# Minibinder mutants against a TfoX/Sxy family protein

The target is a TfoX/Sxy family protein from Hyphomicrobiales.

Target sequence: MAGGTFDPDVLIDLFQPFARVTTRRMFSGFAVYREGIVVALALRDTIYLRCDGETASAFEAEGLLPFTYRTQTGERSLGSYRRMPDICFDDEDALVVWARRAWEAALRTPTKTRKRRTKPA

Starting binder: NSFLSPPQQIFEDMVREFRRFLRKMFKKAGINPSDAEIDKILDDNFEDVLDLYLDYMAKKDDQ

Computed backbone of the complex, before any changes:
Amino acid sequence: MAGGTFDPDVLIDLFQPFARVTTRRMFSGFAVYREGIVVALALRDTIYLRCDGETASAFEAEGLLPFTYRTQTGERSLGSYRRMPDICFDDEDALVVWARRAWEAALRTPTKTRKRRTKPA
Amino acid sequence: NSFLSPPQQIFEDMVREFRRFLRKMFKKAGINPSDAEIDKILDDNFEDVLDLYLDYMAKKDDQ
Repeated sequence: MAGGTFDPDVLIDLFQPFARVTTRRMFSGFAVYREGIVVALALRDTIYLRCDGETASAFEAEGLLPFTYRTQTGERSLGSYRRMPDICFDDEDALVVWARRAWEAALRTPTKTRKRRTKPA
Repeated sequence: NSFLSPPQQIFEDMVREFRRFLRKMFKKAGINPSDAEIDKILDDNFEDVLDLYLDYMAKKDDQ
């Protein structure tokens, strides 16, 4: 596990079993896109996969925590992204399963506004 | 430069970049919000700003 940012060629190779991806450099790493749609963020030493209400339970079942941070008003979490399971680095079948979930979440929730809220039943 | 957790460090990096991004967008609209107004926008709309930023970055090379 590296203490720095991921190399874009490493990201392309990692996601290859799932699809051909492209990357865009951003502040602390890279955004990872399939067909122009963001599916993951590789920030510092961690990869975060796109997540929505349909896939959140799969992440939670694996104990994968939301991206959390502190603000003046308390602790908050980024609901649209979750840590990628570490096994994905070593298991292509796992990588495909989890990247496909991110892709499906991205297709259900395009980069529009947060006005598209889902309410619990 | 404090010793922050990795998620907190990433958040602080995002805030710094998103403040710059928002100021650029507001400048095009002829608006000059205060630092406090920018901070409130980010606090209330962080995921929306992230989405806008990622869309902007995806189109940056369309010259």

All structures and outcomes here are computational predictions, not laboratory measurements.

## The binder's two helices

The mutant A58G + K60E scores level with the starting design, which remains the reference. Near the end of the binder's second helix, A58 rests against target Y33, and glycine replaces that packing with a backbone hydrogen bond. K60 has no steady partner, and glutamate only grazes target R24. Both changes appear to leave the grip on this edge much as it was.

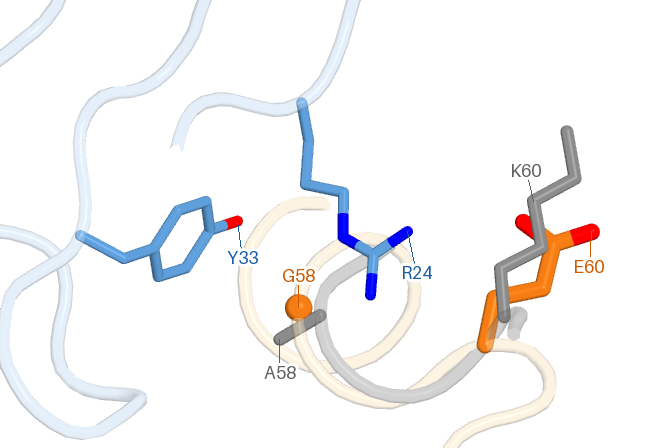
A58G + K60E beside target R24 and Y33, with old side chains gray, new ones orange and target residues blue. Throughout, dashed lines are the polar contacts of just the one model drawn; the description keeps to bonds found in a majority of the models.

Q8R + K60Y is predicted to diminish binding. In the first helix, Q8 lies against target Y69 and R70 and hydrogen-bonds to the R70 backbone. Arginine keeps none of this, and binder F11 also loses target T71. Position 60 stays off the target, so Q8R is the likelier cause, perhaps by placing like charges together, though it is not tested alone.

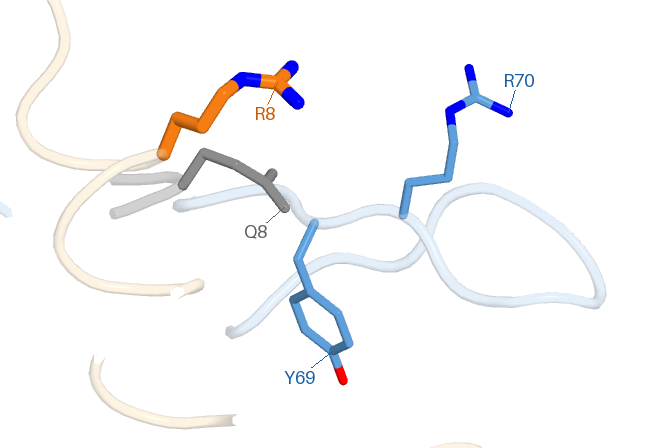
Q8R near target Y69 and R70.

With D51A, the prediction hardly moves. D51, in the second helix, packs against target T111, which alanine barely reaches. The carboxylate seems dispensable.

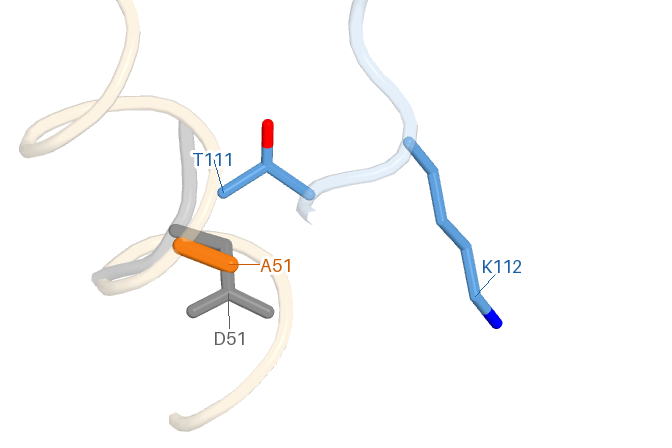
D51A beside target T111 and K112.

D51E also scores on a par with the reference. The longer acid trades T111 for a salt bridge to target R50, while binder Q9 stops packing on target R44. An added charge pair brings no net gain here.

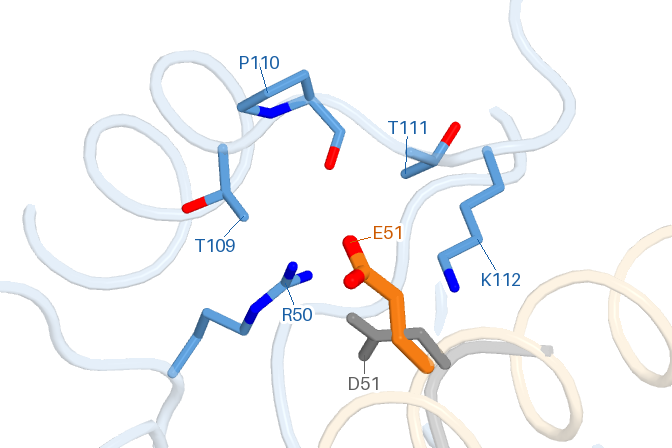
D51E with target R50 and the stretch from T109 to K112.

L54Q + A58V is predicted to destabilize the complex severely. Binder L54 normally sits on a hydrophobic patch formed by target M26, V38 and L41, with A58 against target Y33. The mutant yields no reliable pose, so its contacts cannot be read. A polar amide may suit the patch poorly, or branched valine may crowd Y33, but the pair does not separate these possibilities.

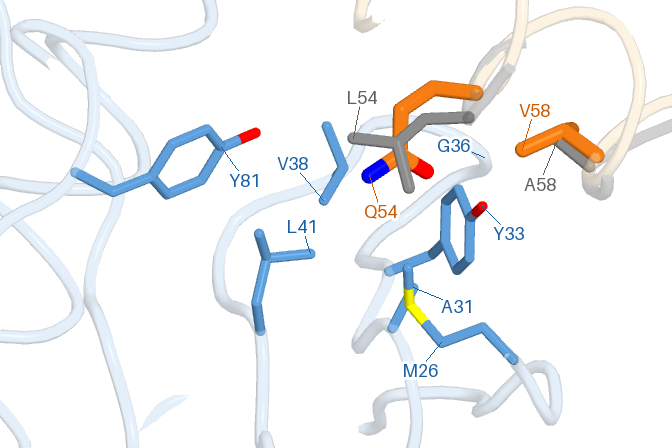
L54Q + A58V laid onto the earlier design's pose, near target M26, Y33, V38 and L41.

D51L + L52D is predicted to bind more tightly and becomes the reference. Leucine at 51 keeps the packing on target T111, while position 52 has no steady contact before or after. Binder F46 gains target Y69 and binder M57 gains target M26, although some first-helix contacts go, including the salt bridge from binder D13 to target R44. Moving the greasy side chain toward the target and the charge away plausibly helps, but neither mutation can be credited alone.

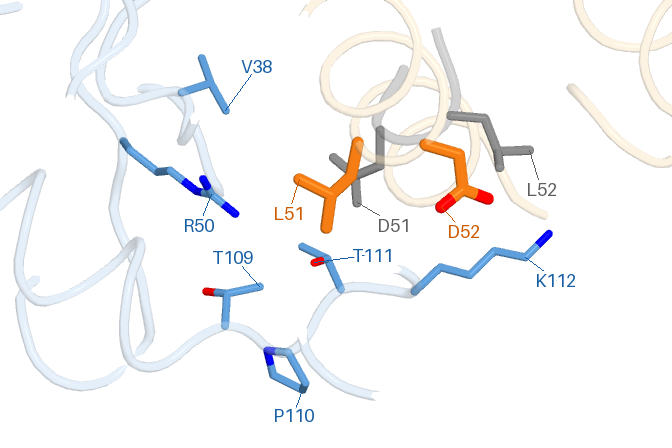
D51L + L52D with target V38, R50 and T111.

## Around the target's F67 and Y69

F11Q scores far below the new reference. The first-helix phenylalanine packs on target Y69. Glutamine still touches that ring and gains a hydrogen bond to the target's R70 backbone, but binder Q8 loses its hold on R70. The new bond thus seems merely to replace an existing one, at the cost of aromatic packing.

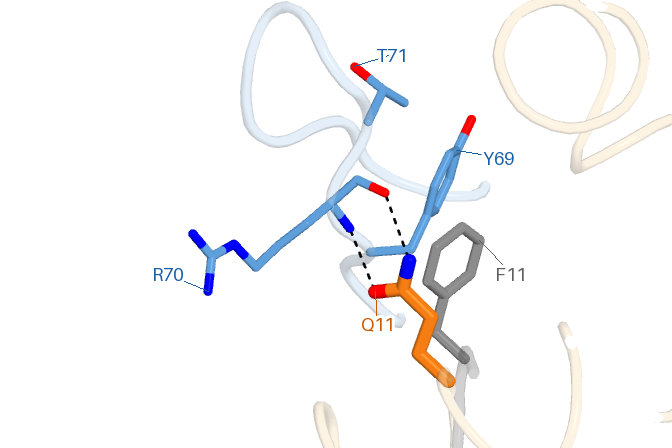
F11Q beside target Y69, R70 and T71.

F46K + L51N underperforms in silico by a wide margin. From the second helix, F46 bridges target Y69 and L78, whereas lysine keeps only Y69. Asparagine at 51 lets go of target T111, and binder M57 loses target M26. Since position 51 has tolerated alanine and acids, I suspect the lost ring matters more, but that is an inference.

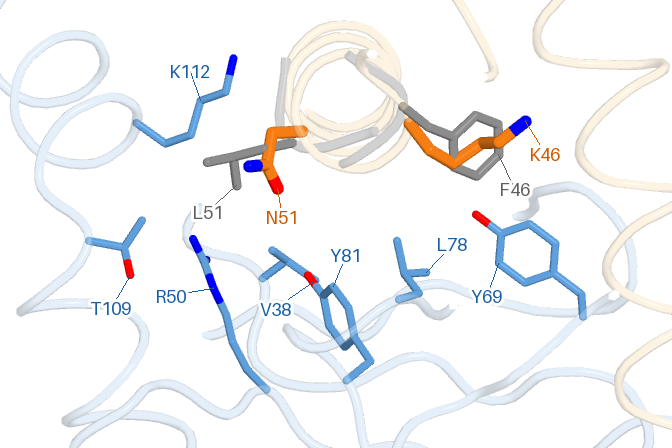
F46K + L51N with target R50, Y69, L78 and Y81.

P7N is predicted to boost binding, and it is carried forward with D51L + L52D. Near the start of the first helix, proline packs on target F67. Asparagine preserves that contact and adds a hydrogen bond to the backbone of target T68, which proline has no donor to make. That probably explains the gain. Nearby, binder P6 settles against target R44 as binder Q9 loses its hydrogen bond there.

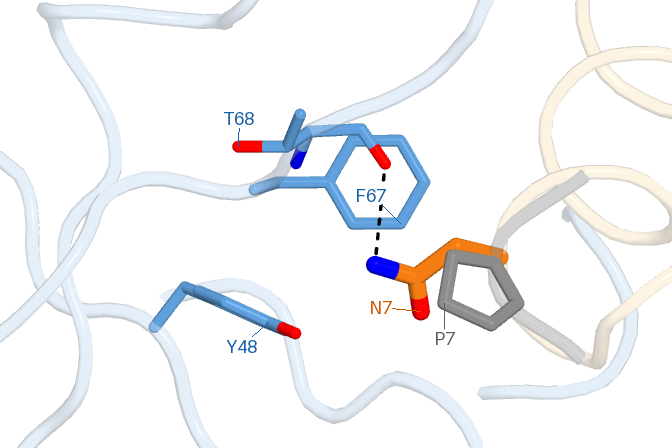
P7N with target Y48, F67 and T68.

F11Y + D43E leaves predicted binding essentially unchanged. Tyrosine packs on target Y69 as phenylalanine does, consistent with a preference for a ring at 11. In the second helix, glutamate retains both the salt bridge and the backbone hydrogen bond that D43 makes with target R76.

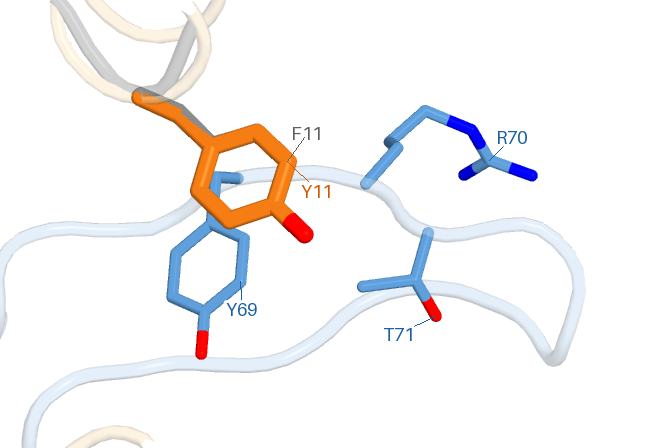
F11Y beside target Y69, R70 and T71.

## The second helix and its neighbors

K59N scores neither above nor below the reference. The lysine, late in the second helix, has no steady partner, and asparagine only brushes T113 and R116 in the target's tail. Binder D55 also picks up T113, to no apparent benefit.

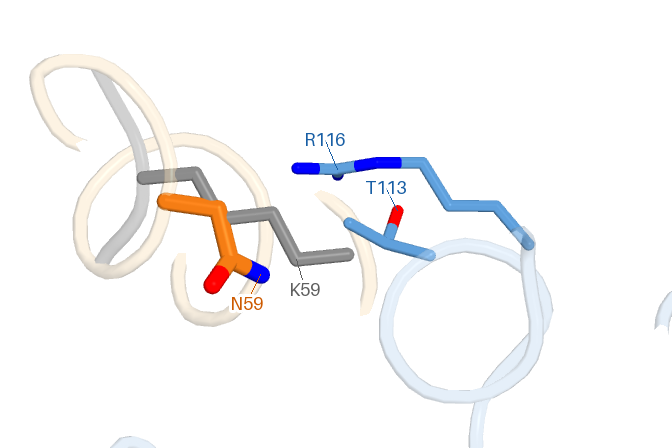
K59N near target T113 and R116.

For L54A, the predicted stability of the complex is about the same. Alanine gives up target M26 and L41 but keeps target V38 and the backbone hydrogen bond to target Y33. The salt bridge from binder D43 to target R76 also goes. Meanwhile, binder D13 and E17 add contacts with target F27, and binder M14 reaches target F67, which may compensate. The full bulk of leucine appears optional.

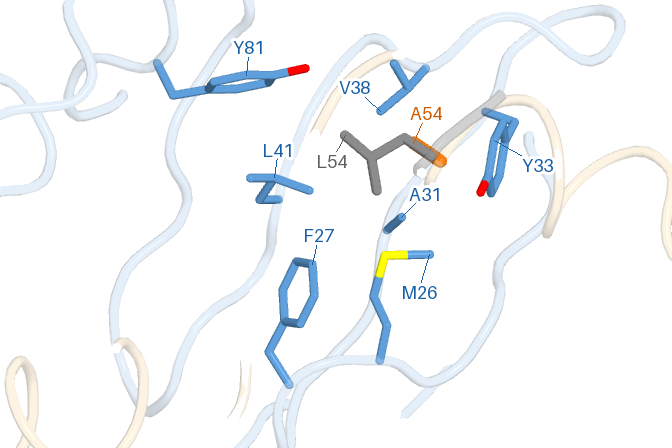
L54A facing target M26, Y33, V38 and L41.

E47Y is predicted to bind far more weakly. Binder E47 lies along target L78 and hydrogen-bonds to the backbone of target G79 and S80, as well as to the S80 side chain. With tyrosine, no dependable pose emerges. A carboxylate can accept several hydrogen bonds from such a loop, an arrangement a bulky phenol probably cannot reproduce.

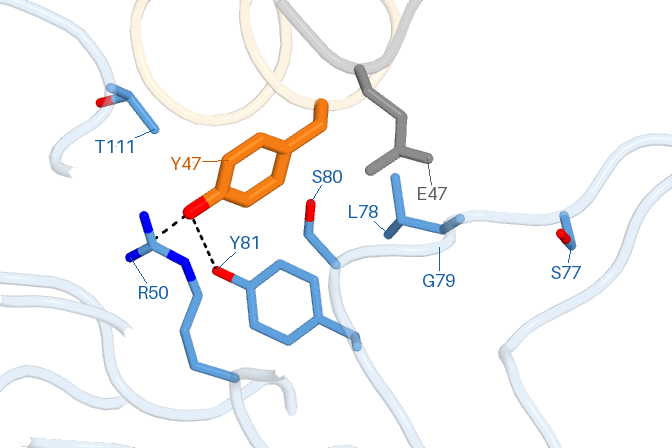
E47Y at target L78, G79, S80 and Y81.

L54P falls far below the reference, and the binder shifts position. Proline touches only target M26, losing V38, L41 and the backbone bond to Y33. Binder N7 and M57 also lose their hydrogen bonds to target T68 and R24. Because alanine is tolerated here, distortion of the helix is a likelier explanation than reduced size.

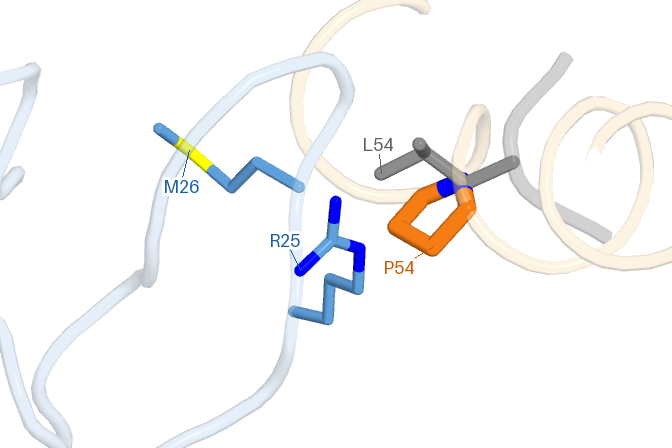
L54P near target R25 and M26, with the old binder laid onto the new pose.

L54A + K60G performs much like the reference in silico. Alanine again holds target V38 and the backbone bond to Y33 while losing M26 and L41, and binder M14 and E17 again gain contacts with target F67 and F27. Position 60 has no steady contact as either lysine or glycine.

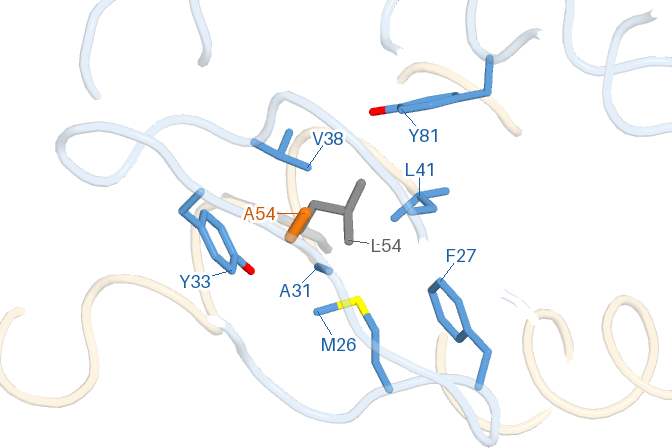
L54A with target M26, F27, Y33, V38 and L41.

## The target's loops and the binder's tail

F18L + K60G makes no clear difference to predicted binding. In the first helix, F18 packs on target F27, and leucine drops that contact. Position 60 remains uninvolved. Binder D13 and E17 add contacts with F27, so neighboring residues may cover for the missing ring.

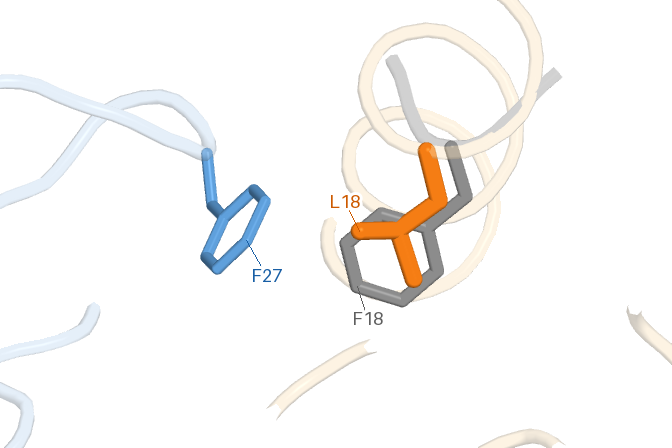
F18L beside target F27.

E47Y + D52Y is predicted to destabilize the complex greatly. Here tyrosine 47 is placed against target L78 and S80, but without any of glutamate's hydrogen bonds. Position 52 stays off the target, while binder P6 and N7 lose their packing on target R44 and bond to target T68, respectively. E47Y alone is already very costly, so the lost polar anchor could account for the result.

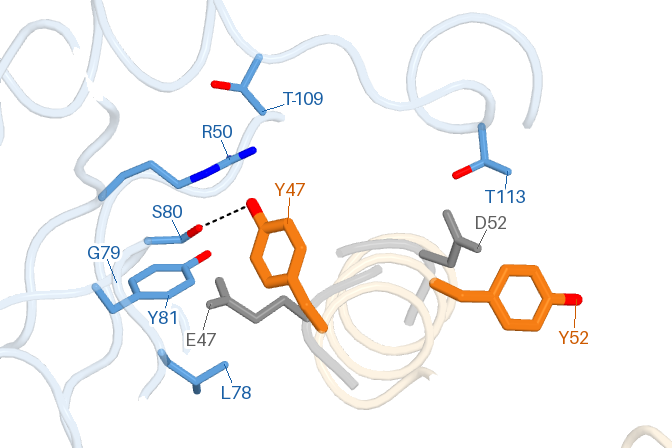
E47Y + D52Y with target R50, L78, G79 and S80.

D43E + L54A scores about even with the reference. Glutamate keeps the backbone hydrogen bond to target R76 but not the salt bridge, which L54A alone also loses. Alanine repeats its pattern, keeping target V38 and Y33 as the first helix gains contacts with target F27 and F67. The R76 charge pair looks expendable in this setting.

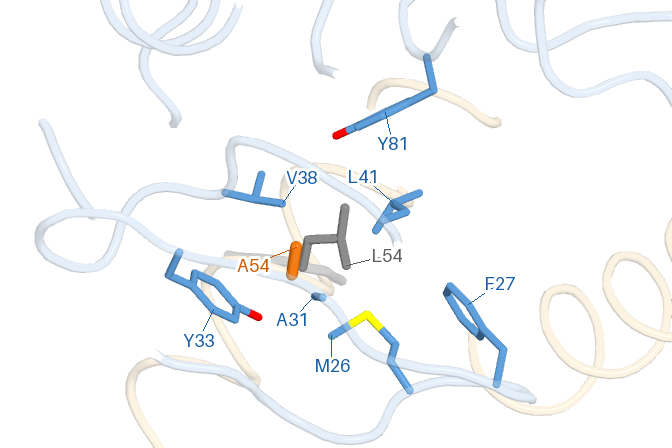
L54A against target M26, Y33, V38 and L41.

With D55T + D61Y, predicted binding again holds steady. Either residue at 55 only skims target T111. In the binder's tail, tyrosine 61 packs against target R24 in place of the aspartate's salt bridge, and binder M57 loses its backbone bond to R24. This edge seems to accept packing as readily as charge pairing.

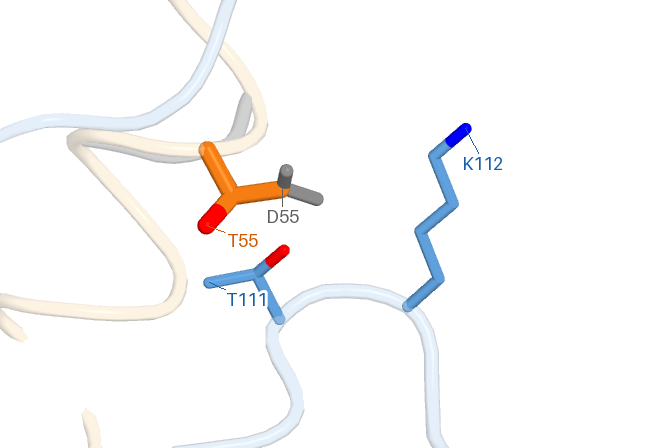
D55T near target T111 and K112.

## The whole interface

The best design carries P7N + D51L + L52D. It scores far above the starting binder, and its interface is predicted with confidence.

Final binder: NSFLSPNQQIFEDMVREFRRFLRKMFKKAGINPSDAEIDKILDDNFEDVLLDYLDYMAKKDDQ

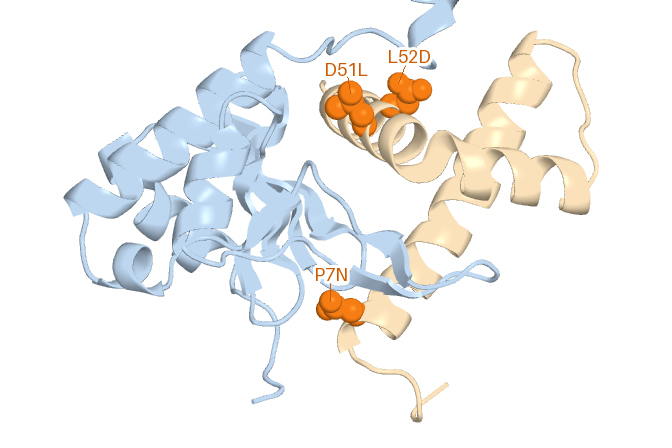
The final complex, with the target pale blue, the binder pale orange and side chains that differ from the start as orange spheres.

The predictions favor a binder that combines hydrophobic packing with hydrogen bonds to the target's backbone. On the first helix, that means asparagine at 7 for target T68, probably glutamine at 8 for target R70, and phenylalanine or tyrosine at 11 for target Y69. Binder I10 and M14 pack against target F67 and F27, respectively, but are never varied.

On the second helix, the predictions favor keeping E47 for the target's G79 and S80, and probably an aromatic at 46 across target Y69 and L78. Leucine at 51 and aspartate at 52 are favored as a pair. Position 54 accepts leucine or alanine against target V38. Binder L50, Y53 and M57 add untested packing around target M26 and F27. Binder positions 18, 43, 55 and 59 to 61 tolerate at least some substitutions, and an extra salt bridge from position 51 offers no predicted advantage.

The mutations most clearly disfavored are F11Q, E47Y and L54P. Q8R, F46K and the pair L54Q + A58V also warrant caution, although each appears only in a double mutant.